# Redesigning a minibinder for coronafacic acid synthetase, one trial at a time

The target is coronafacic acid synthetase from Actinomycetes, and the sequence here may be only one domain of it. The binder is a minibinder of 81 residues.

Target sequence: MITALPDDLTILGEGRVERAEPARRQRIPSMYADPVAWLVLEAIDQALADCMDTVRQAADDVAVILVSTHATVDTMADVARATETGRLSPLRFAGASPGGAASLACIVHSLRGPSLLLTTEPGTGWPTALTVARCWLRTAAASQVLLSAHTADAQQGHQVRTALLTHEEQR

Starting binder sequence: MKSKKVKLTLEEKTKDGSKVLAEFEVDEDDDDDKVNGIFIDPDGNPTLISIEKEFFELFIDALRKISGPNSKYIFKYEVIE

Predicted complex (target, then binder):
């Protein structure tokens, strides 16, 4: 949960998605990704909704960080099962790539900054993700960072929260 | 510190050769339960990854099972350090 930020960061936009079961349908034809990747993209779209012009002008310097409990593991397990039963769908294989959960938004929005995937619970991985985001902003490796956290629970389903961050200007 | 750097590549056979579908460079450390590395998307953009070793092993197993002489997929595993 993204509930507090250091004073040296400013939120430019936010997104939140809750989904009991992610849709298995690909939102964009010919782009095959894990359902979690599509949920992350959806939350990112919300975070960018009022900032699109600013992001497009800085696309070379917009970074993405995803903290997720299991990223693409469900698609990877599906591929393994399909191979055993002989019902392999080649299209699912593209969605099994671990980094794809973070990189899908980069592809869709042509974001060319650095990106990071951490497979851990957001509560545990949050300090690390914030440290990396601050490092990238301070060193100008990025001018803006999309920081996303994904959780999945058998009873509660999926939640994704995304913030578009930049650093606070000092006077 | 004992670690090795490994390159993983998955390719799809085409009429003129092959097409790279995914590429990973990872460090495997005996003392870490995570695998750290870089995923390269089809457009060549890197993503840093830190994933559980058990998850990585499941991924490797799946890649080996879908590749082979009669498959249109080629899995390569190379130690580079």
């Amino acid at each position: 949960m993204i509930t507090a930020l250091p004073d040296d960061l400013t939120i430019l936009g936010e997104g939140r998605v809750e989904r009991a079961e992610p849709a298995r349908r690909q939102r964009i034809p010919s782009m095959y990704a894990d359902p979690v990747a599509w949920l992350v993209l959806e939350a990112i779209d919300q975070a960018l909704a009022d900032c699109m012009d600013t992001v497009r002008q800085a696309a070379d310097d917009v970074a993405v960080i995803l903290v997720s409990t299991h990223a693409t593991v469900d698609t990877m397990a599906d591929v393994a099962r399909a191979t055993e039963t002989g019902r392999l769908s080649p299209l699912r294989f593209a969605g099994a790539s671990p980094g794809g959960a973070a990189s899908l938004a980069c592809i869709v929005h042509s974001l060319r900054g650095p990106s990071l995937l951490l497979t851990t619970e957001p509560g545990t991985g949050w300090p690390t993700a914030l440290t990396v985001a601050r490092c990238w902003l301070r060193t100008a490796a990025a001018s803006q960072v999309l920081l996303s956290a994904h959780t999945a629970d058998a009873q509660q389903g999926h939640q994704v929260r995304t913030a578009l961050l930049t650093h606070e200007e000092q006077r | 510190m004992k670690s090795k750097k490994v390159k993983l590549t998955l390719e799809e056979k085409t009429k003129d050769g092959s097409k790279v579908l995914a590429e990973f460079e990872v460090d495997e450390d005996d003392d870490d339960d995570k695998v750290n590395g870089i995923f390269i998307d089809p457009d060549g953009n890197p993503t840093l990854i830190s994933i559980e070793k058990e998850f990585f092993e499941l991924f490797i197993d799946a890649l080996r099972k879908i590749s082979g002489p009669n498959s249109k997929y080629i899995f390569k595993y190379e130690v580079i350090e």

The structures and the verdicts on binding all come from a structure prediction model; nothing here was measured in a lab.

The site on the target has two main parts. One is a greasy surface built from helices and loops, including Val73, Met76, Val79, Phe93 and Pro98. The other is a strand, Ser115 to Leu118, running into Thr119 and Thr120. In the starting model, the binder's strand 5 pairs with that strand through backbone hydrogen bonds, while its helix 1 lies on the greasy surface. Each trial below changes the best design so far, called the baseline.

1. The binder's Phe24, in strand 2, packs on the target's Ser97 and Pro98. In strand 5, Leu48 packs on the target's Leu116 and its backbone bonds to Ser115 and Leu117, while Glu52 makes a backbone hydrogen bond to Thr119. Tell me if F24Y + L48V + E52P compromises predicted binding. Yes, it is predicted to be weaker, and the baseline stays. The model settles on no reliable pose, so there are no new contacts to read. Proline cannot donate a backbone hydrogen bond, which may hurt in a pairing strand, but the three changes are not separated.

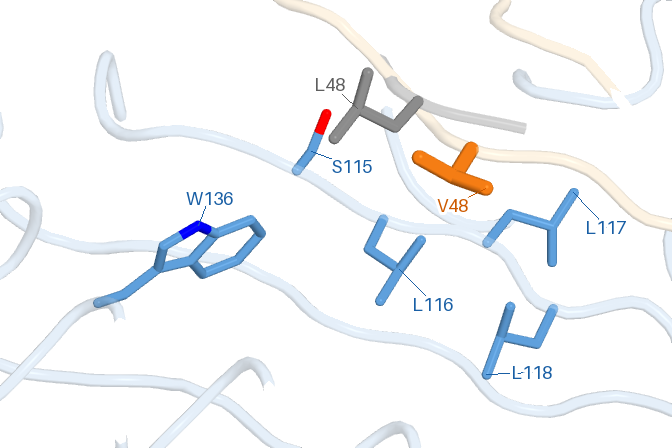
Close-up of L48V near the target's Ser115, Leu116, Leu117, Leu118 and Trp136, with the old side chain in gray, the new one in orange and the target's residues in blue. Each close-up shows one of several predicted models, with close polar atoms joined by dashes; the text follows the consensus of the predictions, so the two can differ.

2. Leu10, in the binder's strand 1, packs on the target's Phe93. Leu48 holds the strand pairing described above, and Leu58, in helix 1, only grazes the target's Met76. Real talk, is L10K + L48T + L58I bad news for binding? Yes, predicted binding suffers, and the baseline is kept. Again the variant's pose is too uncertain to show contacts. A plausible cause is polarity: lysine and threonine are both poorer partners than leucine for greasy neighbors.

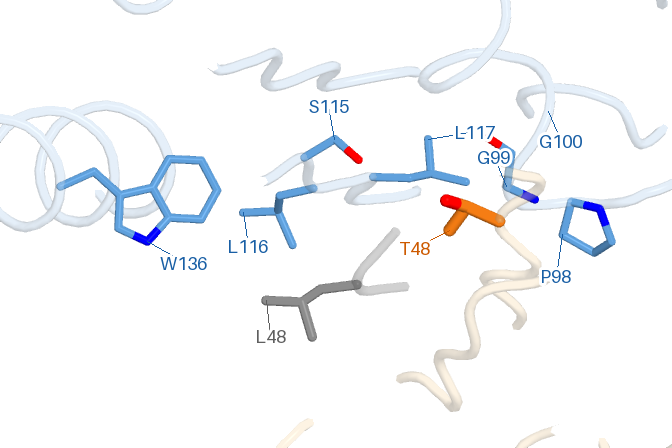
Close-up of L48T, laid onto the earlier design's pose, near the target's Ser115, Leu116, Leu117 and Trp136.

3. Three helix 1 residues change here. Phe55 packs on the target's Val73, Met76 and Pro98, while Leu58 and Ala62 hardly reach the target's Met76 and Val79. Predict the direction in which F55Y + L58R + A62L shifts affinity for the target. Upward: affinity is predicted to rise, and this variant becomes the baseline. Tyr55 keeps the old packing, adds the target's Ala71 and Thr119, and hydrogen-bonds to both the side chain and backbone of Thr72. Leu62 now packs on Met76, Val79 and Ala80, while Arg58 makes only slight contact with Val73. The added hydroxyl and the larger greasy side chain probably both help, though the trial cannot divide the credit.

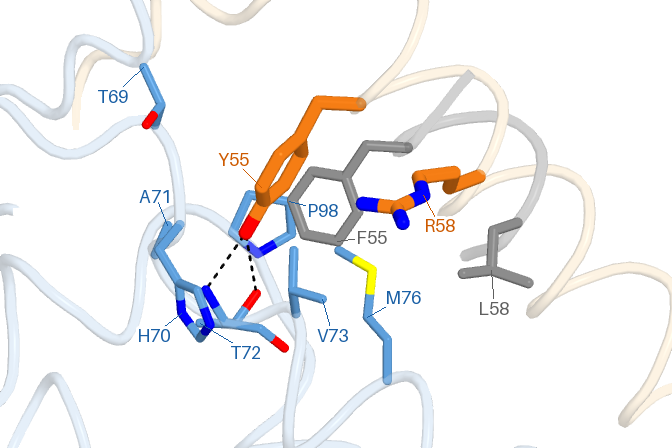
Close-up of F55Y and L58R near the target's Ala71, Thr72, Val73, Met76 and Pro98.

4. Leu48 still carries its backbone pairing to the target's Ser115 and Leu117. Phe59, in helix 1, packs on the target's Met76, Phe93, Ser97 and Pro98. With respect to the target, does the L48P + F59Y variant bind more tightly than the baseline? No; binding is predicted to be much weaker, so the baseline stands. No trustworthy pose emerges. Proline at a paired strand position is a likely culprit, since it lacks the backbone hydrogen, but F59Y may contribute.

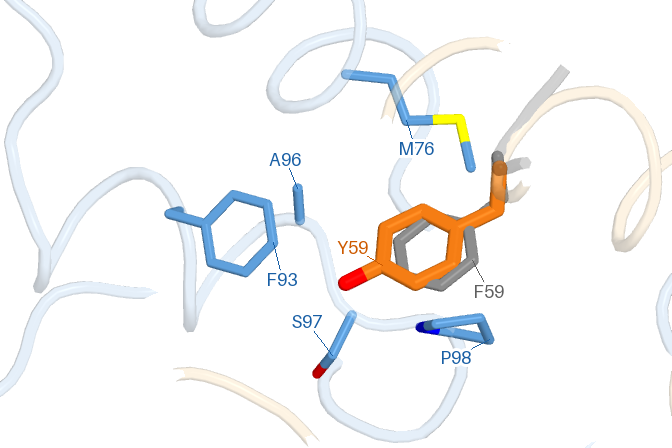
Close-up of F59Y near the target's Met76, Phe93, Ala96, Ser97 and Pro98.

5. Phe24 packs on the target's Pro98, and Phe59 sits in the greasy patch just described. Thr47, in strand 5, packs on the target's Gly99, Ser115 and Leu116 and hydrogen-bonds to Ser115. Judge the F24V + T47E + F59I variant: does predicted binding to the target drop? Yes, it drops a long way, and the baseline is unchanged. The new contacts cannot be read with any confidence. Two aromatic rings are lost and a negative charge arrives beside Leu116, any of which could be costly.

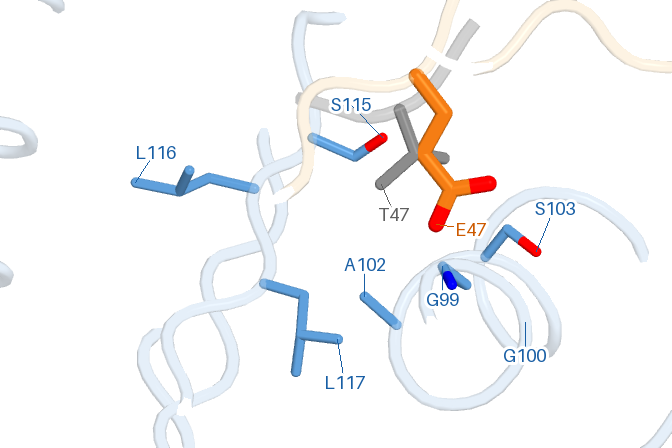
Close-up of T47E, laid onto the earlier design's pose, near the target's Gly99, Ser115, Leu116 and Leu117.

6. Leu21, in strand 2, packs on the target's Pro90. Ile51, in strand 5, packs on Pro98 and Thr119, and Ile66, in helix 1, packs on Thr83, Leu88 and Phe93. Tell me if L21M + I51W + I66K compromises predicted binding. It does, severely, and the baseline carries on. The model offers no firm placement for the new side chains. Tryptophan may be too bulky for Ile51's place, and lysine puts a charge among greasy residues; the trial does not say which matters more.

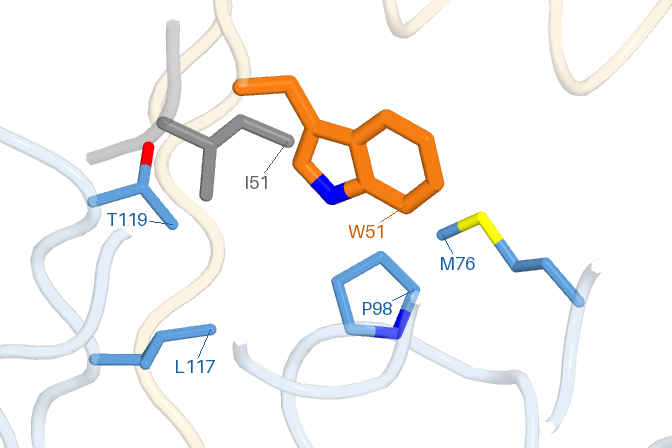
Close-up of I51W, laid onto the earlier design's pose, near the target's Met76, Pro98, Leu117 and Thr119.

7. Glu52 makes its backbone hydrogen bond to the target's Thr119. Tyr55 packs on Ala71, Val73, Met76, Pro98 and Thr119 and hydrogen-bonds to Thr72, while Phe59 fills its patch around Met76 and Phe93. Real talk, is E52Y + Y55N + F59L bad news for binding? Yes, predicted binding suffers badly, and the baseline holds its place. With no dependable pose, the contacts give no direct explanation. Both helix changes remove an aromatic ring from the interface, which is a reasonable suspicion.

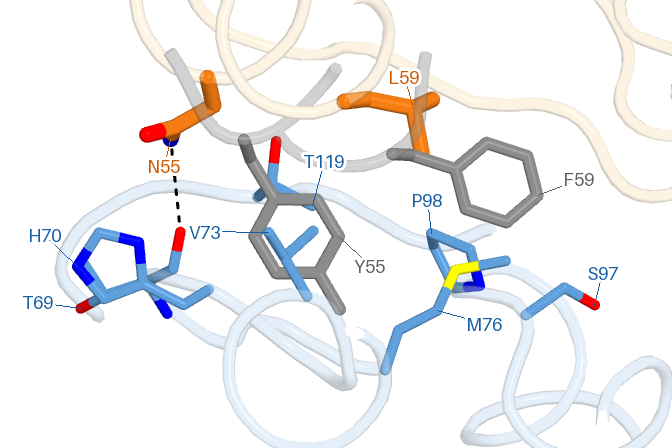
Close-up of Y55N and F59L near the target's Val73, Met76, Ser97, Pro98 and Thr119.

8. This trial has a single change. Phe39, in the binder's strand 4, packs on the target's Ser97 and Gly99. Predict the direction in which F39V shifts affinity for the target. Upward: affinity is predicted to rise, and the variant becomes the baseline. Yet Val39 makes only faint contact with the target's Ser97 and Pro98. Nearby, Ile49 gains packing on Pro98 while Thr47 loses Leu116. These contacts do not clearly explain the gain; perhaps a smaller side chain simply relieves crowding.

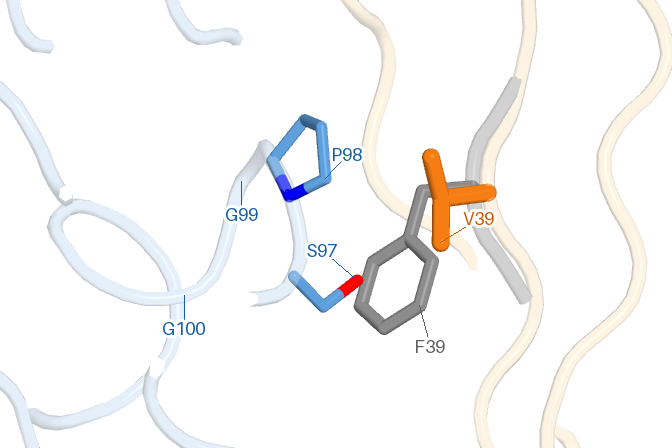
Close-up of F39V near the target's Ser97, Pro98, Gly99 and Gly100.

9. Glu52 now packs on the target's Thr119 as well as bonding to it through its backbone. Phe59 packs on Met76, Phe93, Ser97 and Pro98, and Leu62 on Met76, Val79 and Ala80. With respect to the target, does the E52I + F59D + L62I variant bind more tightly than the baseline? No; binding is predicted to be far weaker, and the baseline remains. The variant's interface is left unresolved. A charged aspartate in place of a greasy ring is the most obvious liability, though it is not tested alone.

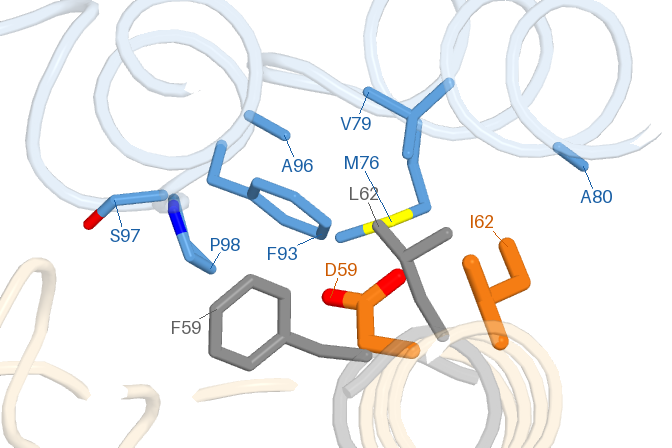
Close-up of L62I and F59D near the target's Met76, Val79, Ala80, Phe93 and Pro98.

10. Glu52 has the same contacts with the target's Thr119. Lys65, in helix 1, packs on the target's Glu84 and forms a salt bridge with it. Judge the E52S + K65F variant: does predicted binding to the target drop? No, it climbs, and this pair joins the baseline. Ser52 keeps the backbone hydrogen bond but loses the packing. Phe65 gives up the salt bridge and packs on the target's Ala80, Thr83 and Glu84. The broader greasy contact may more than repay the lost charge pair.

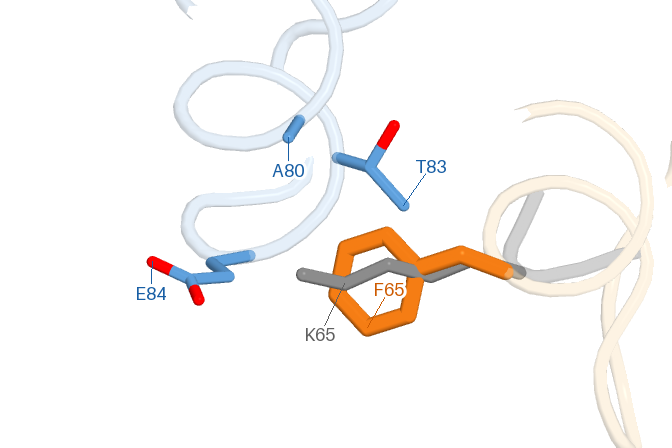
Close-up of K65F near the target's Ala80, Thr83 and Glu84.

11. Phe24 packs on the target's Pro98, and Ser52 makes a backbone hydrogen bond to Thr119. Tell me if F24M + S52V compromises predicted binding. It doesn't; binding is predicted to strengthen, and both changes are carried forward. Met24 still packs on the target's Pro98. Val52 keeps the backbone bond and adds packing on Thr120. That extra greasy contact may account for some of the gain, but the changes were made together.

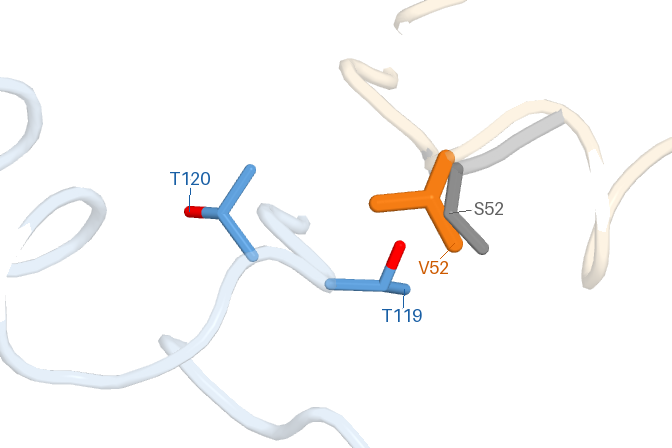
Close-up of S52V near the target's Thr119 and Thr120.

12. Lys34, in strand 3, packs on the target's Thr120. Ser50, in strand 5, pairs by backbone hydrogen bonds with Leu117 and Thr119, and Phe59 keeps its greasy patch. Real talk, is K34Q + S50K + F59D bad news for binding? Yes, predicted binding suffers heavily, so the baseline is retained. The model cannot place this interface reliably. Aspartate's charge is again a poor match for Met76 and Phe93, but S50K also brings in a charge, so the blame stays shared.

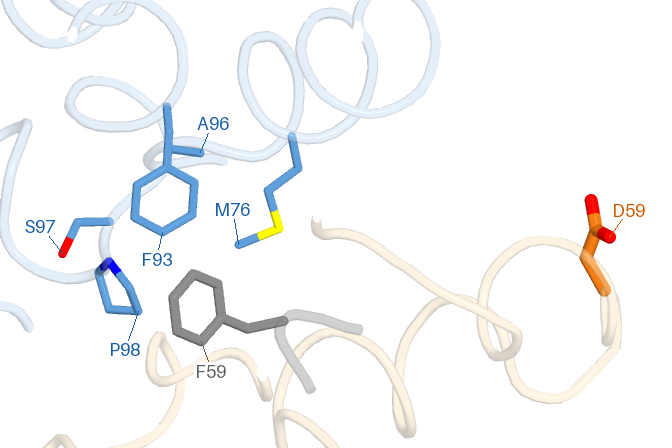
Close-up of F59D, laid onto the earlier design's pose, near the target's Met76, Phe93, Ala96, Ser97 and Pro98.

13. Ala22, in strand 2, packs on the target's Phe93. Pro42, in a loop, and Asn45, in strand 5, have no steady contact with the target. Predict the direction in which A22L + P42M + N45R shifts affinity for the target. Upward: affinity is predicted to rise, and the trio enters the baseline. Leu22 packs on the target's Phe93 and Ser97, Met42 on Pro90, and Arg45 on Cys106 and Ile107. Asp41 also gains a hydrogen bond to Ser97, although Pro46 and Thr47 lose theirs to Ser115. Longer side chains probably help by reaching more of the target.

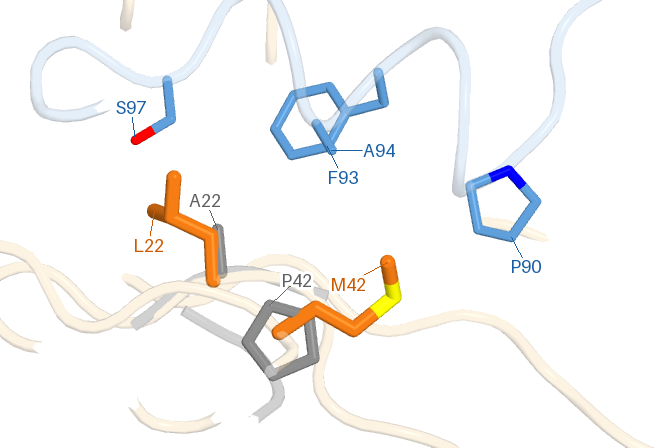
Close-up of A22L and P42M near the target's Pro90, Phe93, Ala94 and Ser97.

14. Two helix 1 residues change. Leu63 packs on the target's Phe93, and Phe65 packs on Ala80, Thr83 and Glu84. With respect to the target, does the L63I + F65N variant bind more tightly than the baseline? No; binding is predicted to be weaker, and the baseline stays put. Ile63 still packs on the target's Phe93, but Asn65 has only a faint touch on Thr83. Losing the large greasy ring is the likelier cause, though L63I cannot be cleared.

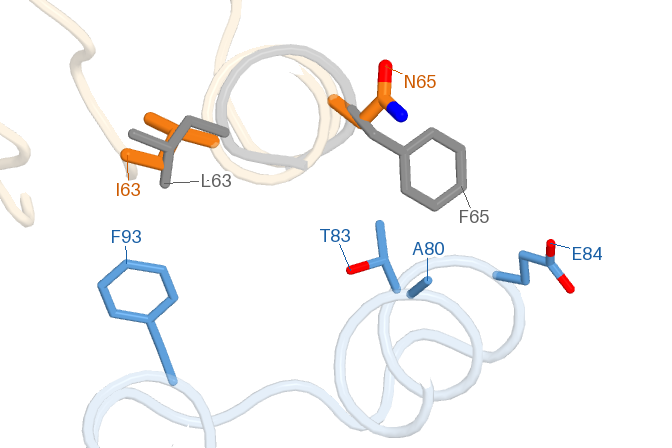
Close-up of F65N and L63I near the target's Ala80, Thr83, Glu84 and Phe93.

15. Here one residue changes on its own: Ile51, in strand 5, which packs on the target's Thr119. Judge the I51V variant: does predicted binding to the target drop? No, it holds steady, and the baseline is left as it was. Val51 packs on the same threonine. Elsewhere, Leu48 loses the target's Trp136 and Tyr55 loses its bond to the backbone of Thr72, with no clear predicted cost. The two side chains are similar enough in size and greasiness to make this unsurprising.

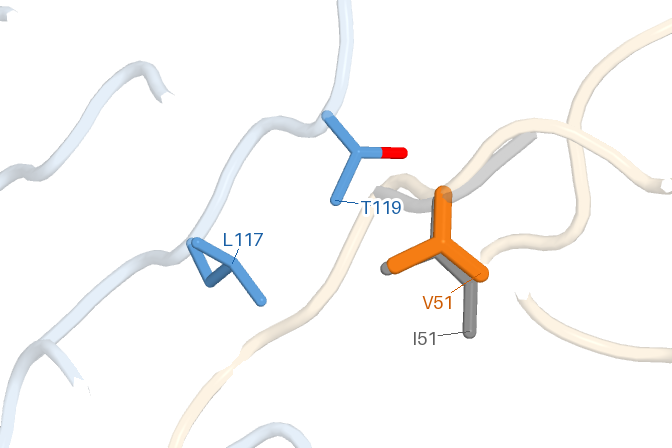
Close-up of I51V near the target's Leu117 and Thr119.

16. Ile49, in strand 5, lightly touches the target's Pro98, Leu116 and Leu117. Its neighbor Ser50 pairs through its backbone with Leu117 and Thr119. Tell me if I49L + S50N compromises predicted binding. No, binding is predicted to stay about the same, and the baseline is not replaced. Leu49 packs on the target's Pro98 and Leu117. Asn50 keeps the strand pairing and adds packing on Leu118, while Tyr55 loses its bond to the backbone of Thr72. The preserved pairing may be why little changes.

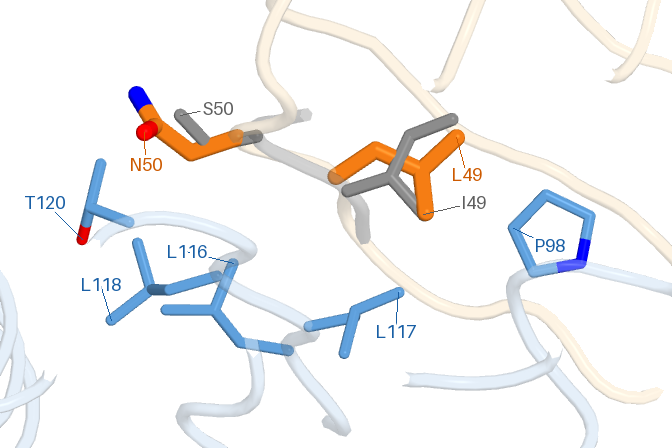
Close-up of S50N and I49L near the target's Pro98, Leu116, Leu117, Leu118 and Thr120.

17. Arg45 packs on the target's Cys106 and Ile107. Ile66 packs on Val79, Leu88 and Phe93. Real talk, is R45T + I66Y bad news for binding? Yes, predicted binding suffers, and the baseline is kept. Thr45 reaches only the target's Ser103. Tyr66 keeps Ile66's packing and even adds a hydrogen bond to the backbone of Ser89, but Glu12 and Leu21 lose contacts with Pro90 and Phe93. The shorter side chain at 45 and the bulkier one at 66 could each be responsible.

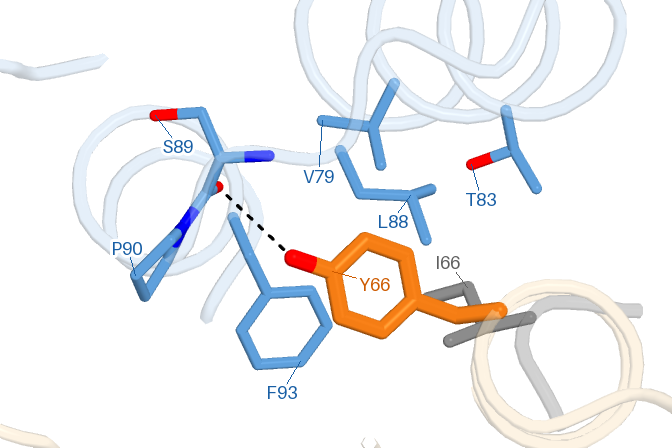
Close-up of I66Y near the target's Val79, Leu88, Ser89, Pro90 and Phe93.

18. Leu48 pairs with the target's Ser115 and Leu117 and packs on Leu116 and Trp136. Ser50 pairs with Leu117 and Thr119, and Leu63 packs on Phe93. Predict the direction in which L48I + S50N + L63M shifts affinity for the target. Downward; affinity is predicted to drop, and the baseline stays. All the strand pairing survives, Asn50 packs on the target's Leu118, and Met63 still packs on Phe93. Ile48, however, loses Trp136, and Tyr55 loses its bond to the backbone of Thr72. Those same two losses appeared with I51V at no clear cost, so the contacts do not fully explain this result.

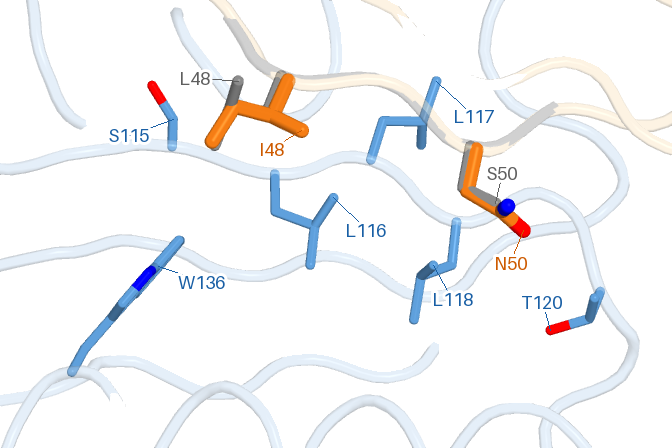
Close-up of L48I and S50N near the target's Ser115, Leu116, Leu117, Leu118 and Trp136.

The best design overall is the baseline set in trial 13. It differs from the start by A22L, F24M, F39V, P42M, N45R, E52V, F55Y, L58R, A62L and K65F, and its predicted binding is far better than the starting design's.

Final binder sequence: MKSKKVKLTLEEKTKDGSKVLLEMEVDEDDDDDKVNGIVIDMDGRPTLISIVKEYFERFIDLLRFISGPNSKYIFKYEVIE

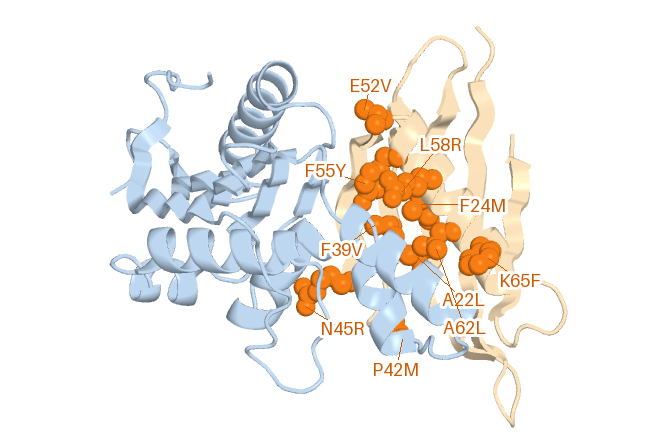
The whole final complex, with the target in pale blue, the binder in pale orange and the side chains that differ from the start shown as orange spheres.

So what does this target want from a binder? The predictions favor a greasy helix 1. Phe59 sits at its center against the target's Met76, Phe93 and Pro98, and every design that replaced it, whether with tyrosine, isoleucine, leucine or aspartate, fared far worse, though always alongside other changes. Around it, the favored side chains are tyrosine at 55, which combines packing with hydrogen bonds to Thr72, leucine at 62, a large aromatic at 65 and isoleucine at 66.

Strand 5 needs its backbone free to pair with the target's Ser115, Leu117 and Thr119. Both designs with a proline there lost ground. Leucine looks best at 48, since valine, threonine, proline and isoleucine all appeared in weaker designs. Position 51 accepts isoleucine or valine, and position 52 does well with valine.

At the edges, leucine at 22, methionine at 24 and 42, and arginine at 45 came with predicted gains, while a smaller valine at 39 helped on its own. What to avoid, as far as these predictions go, is charge within the greasy patch, proline in the pairing strand and the loss of large side chains from helix 1. Only F39V and I51V were tried alone, so the other lessons are strong hints rather than isolated effects.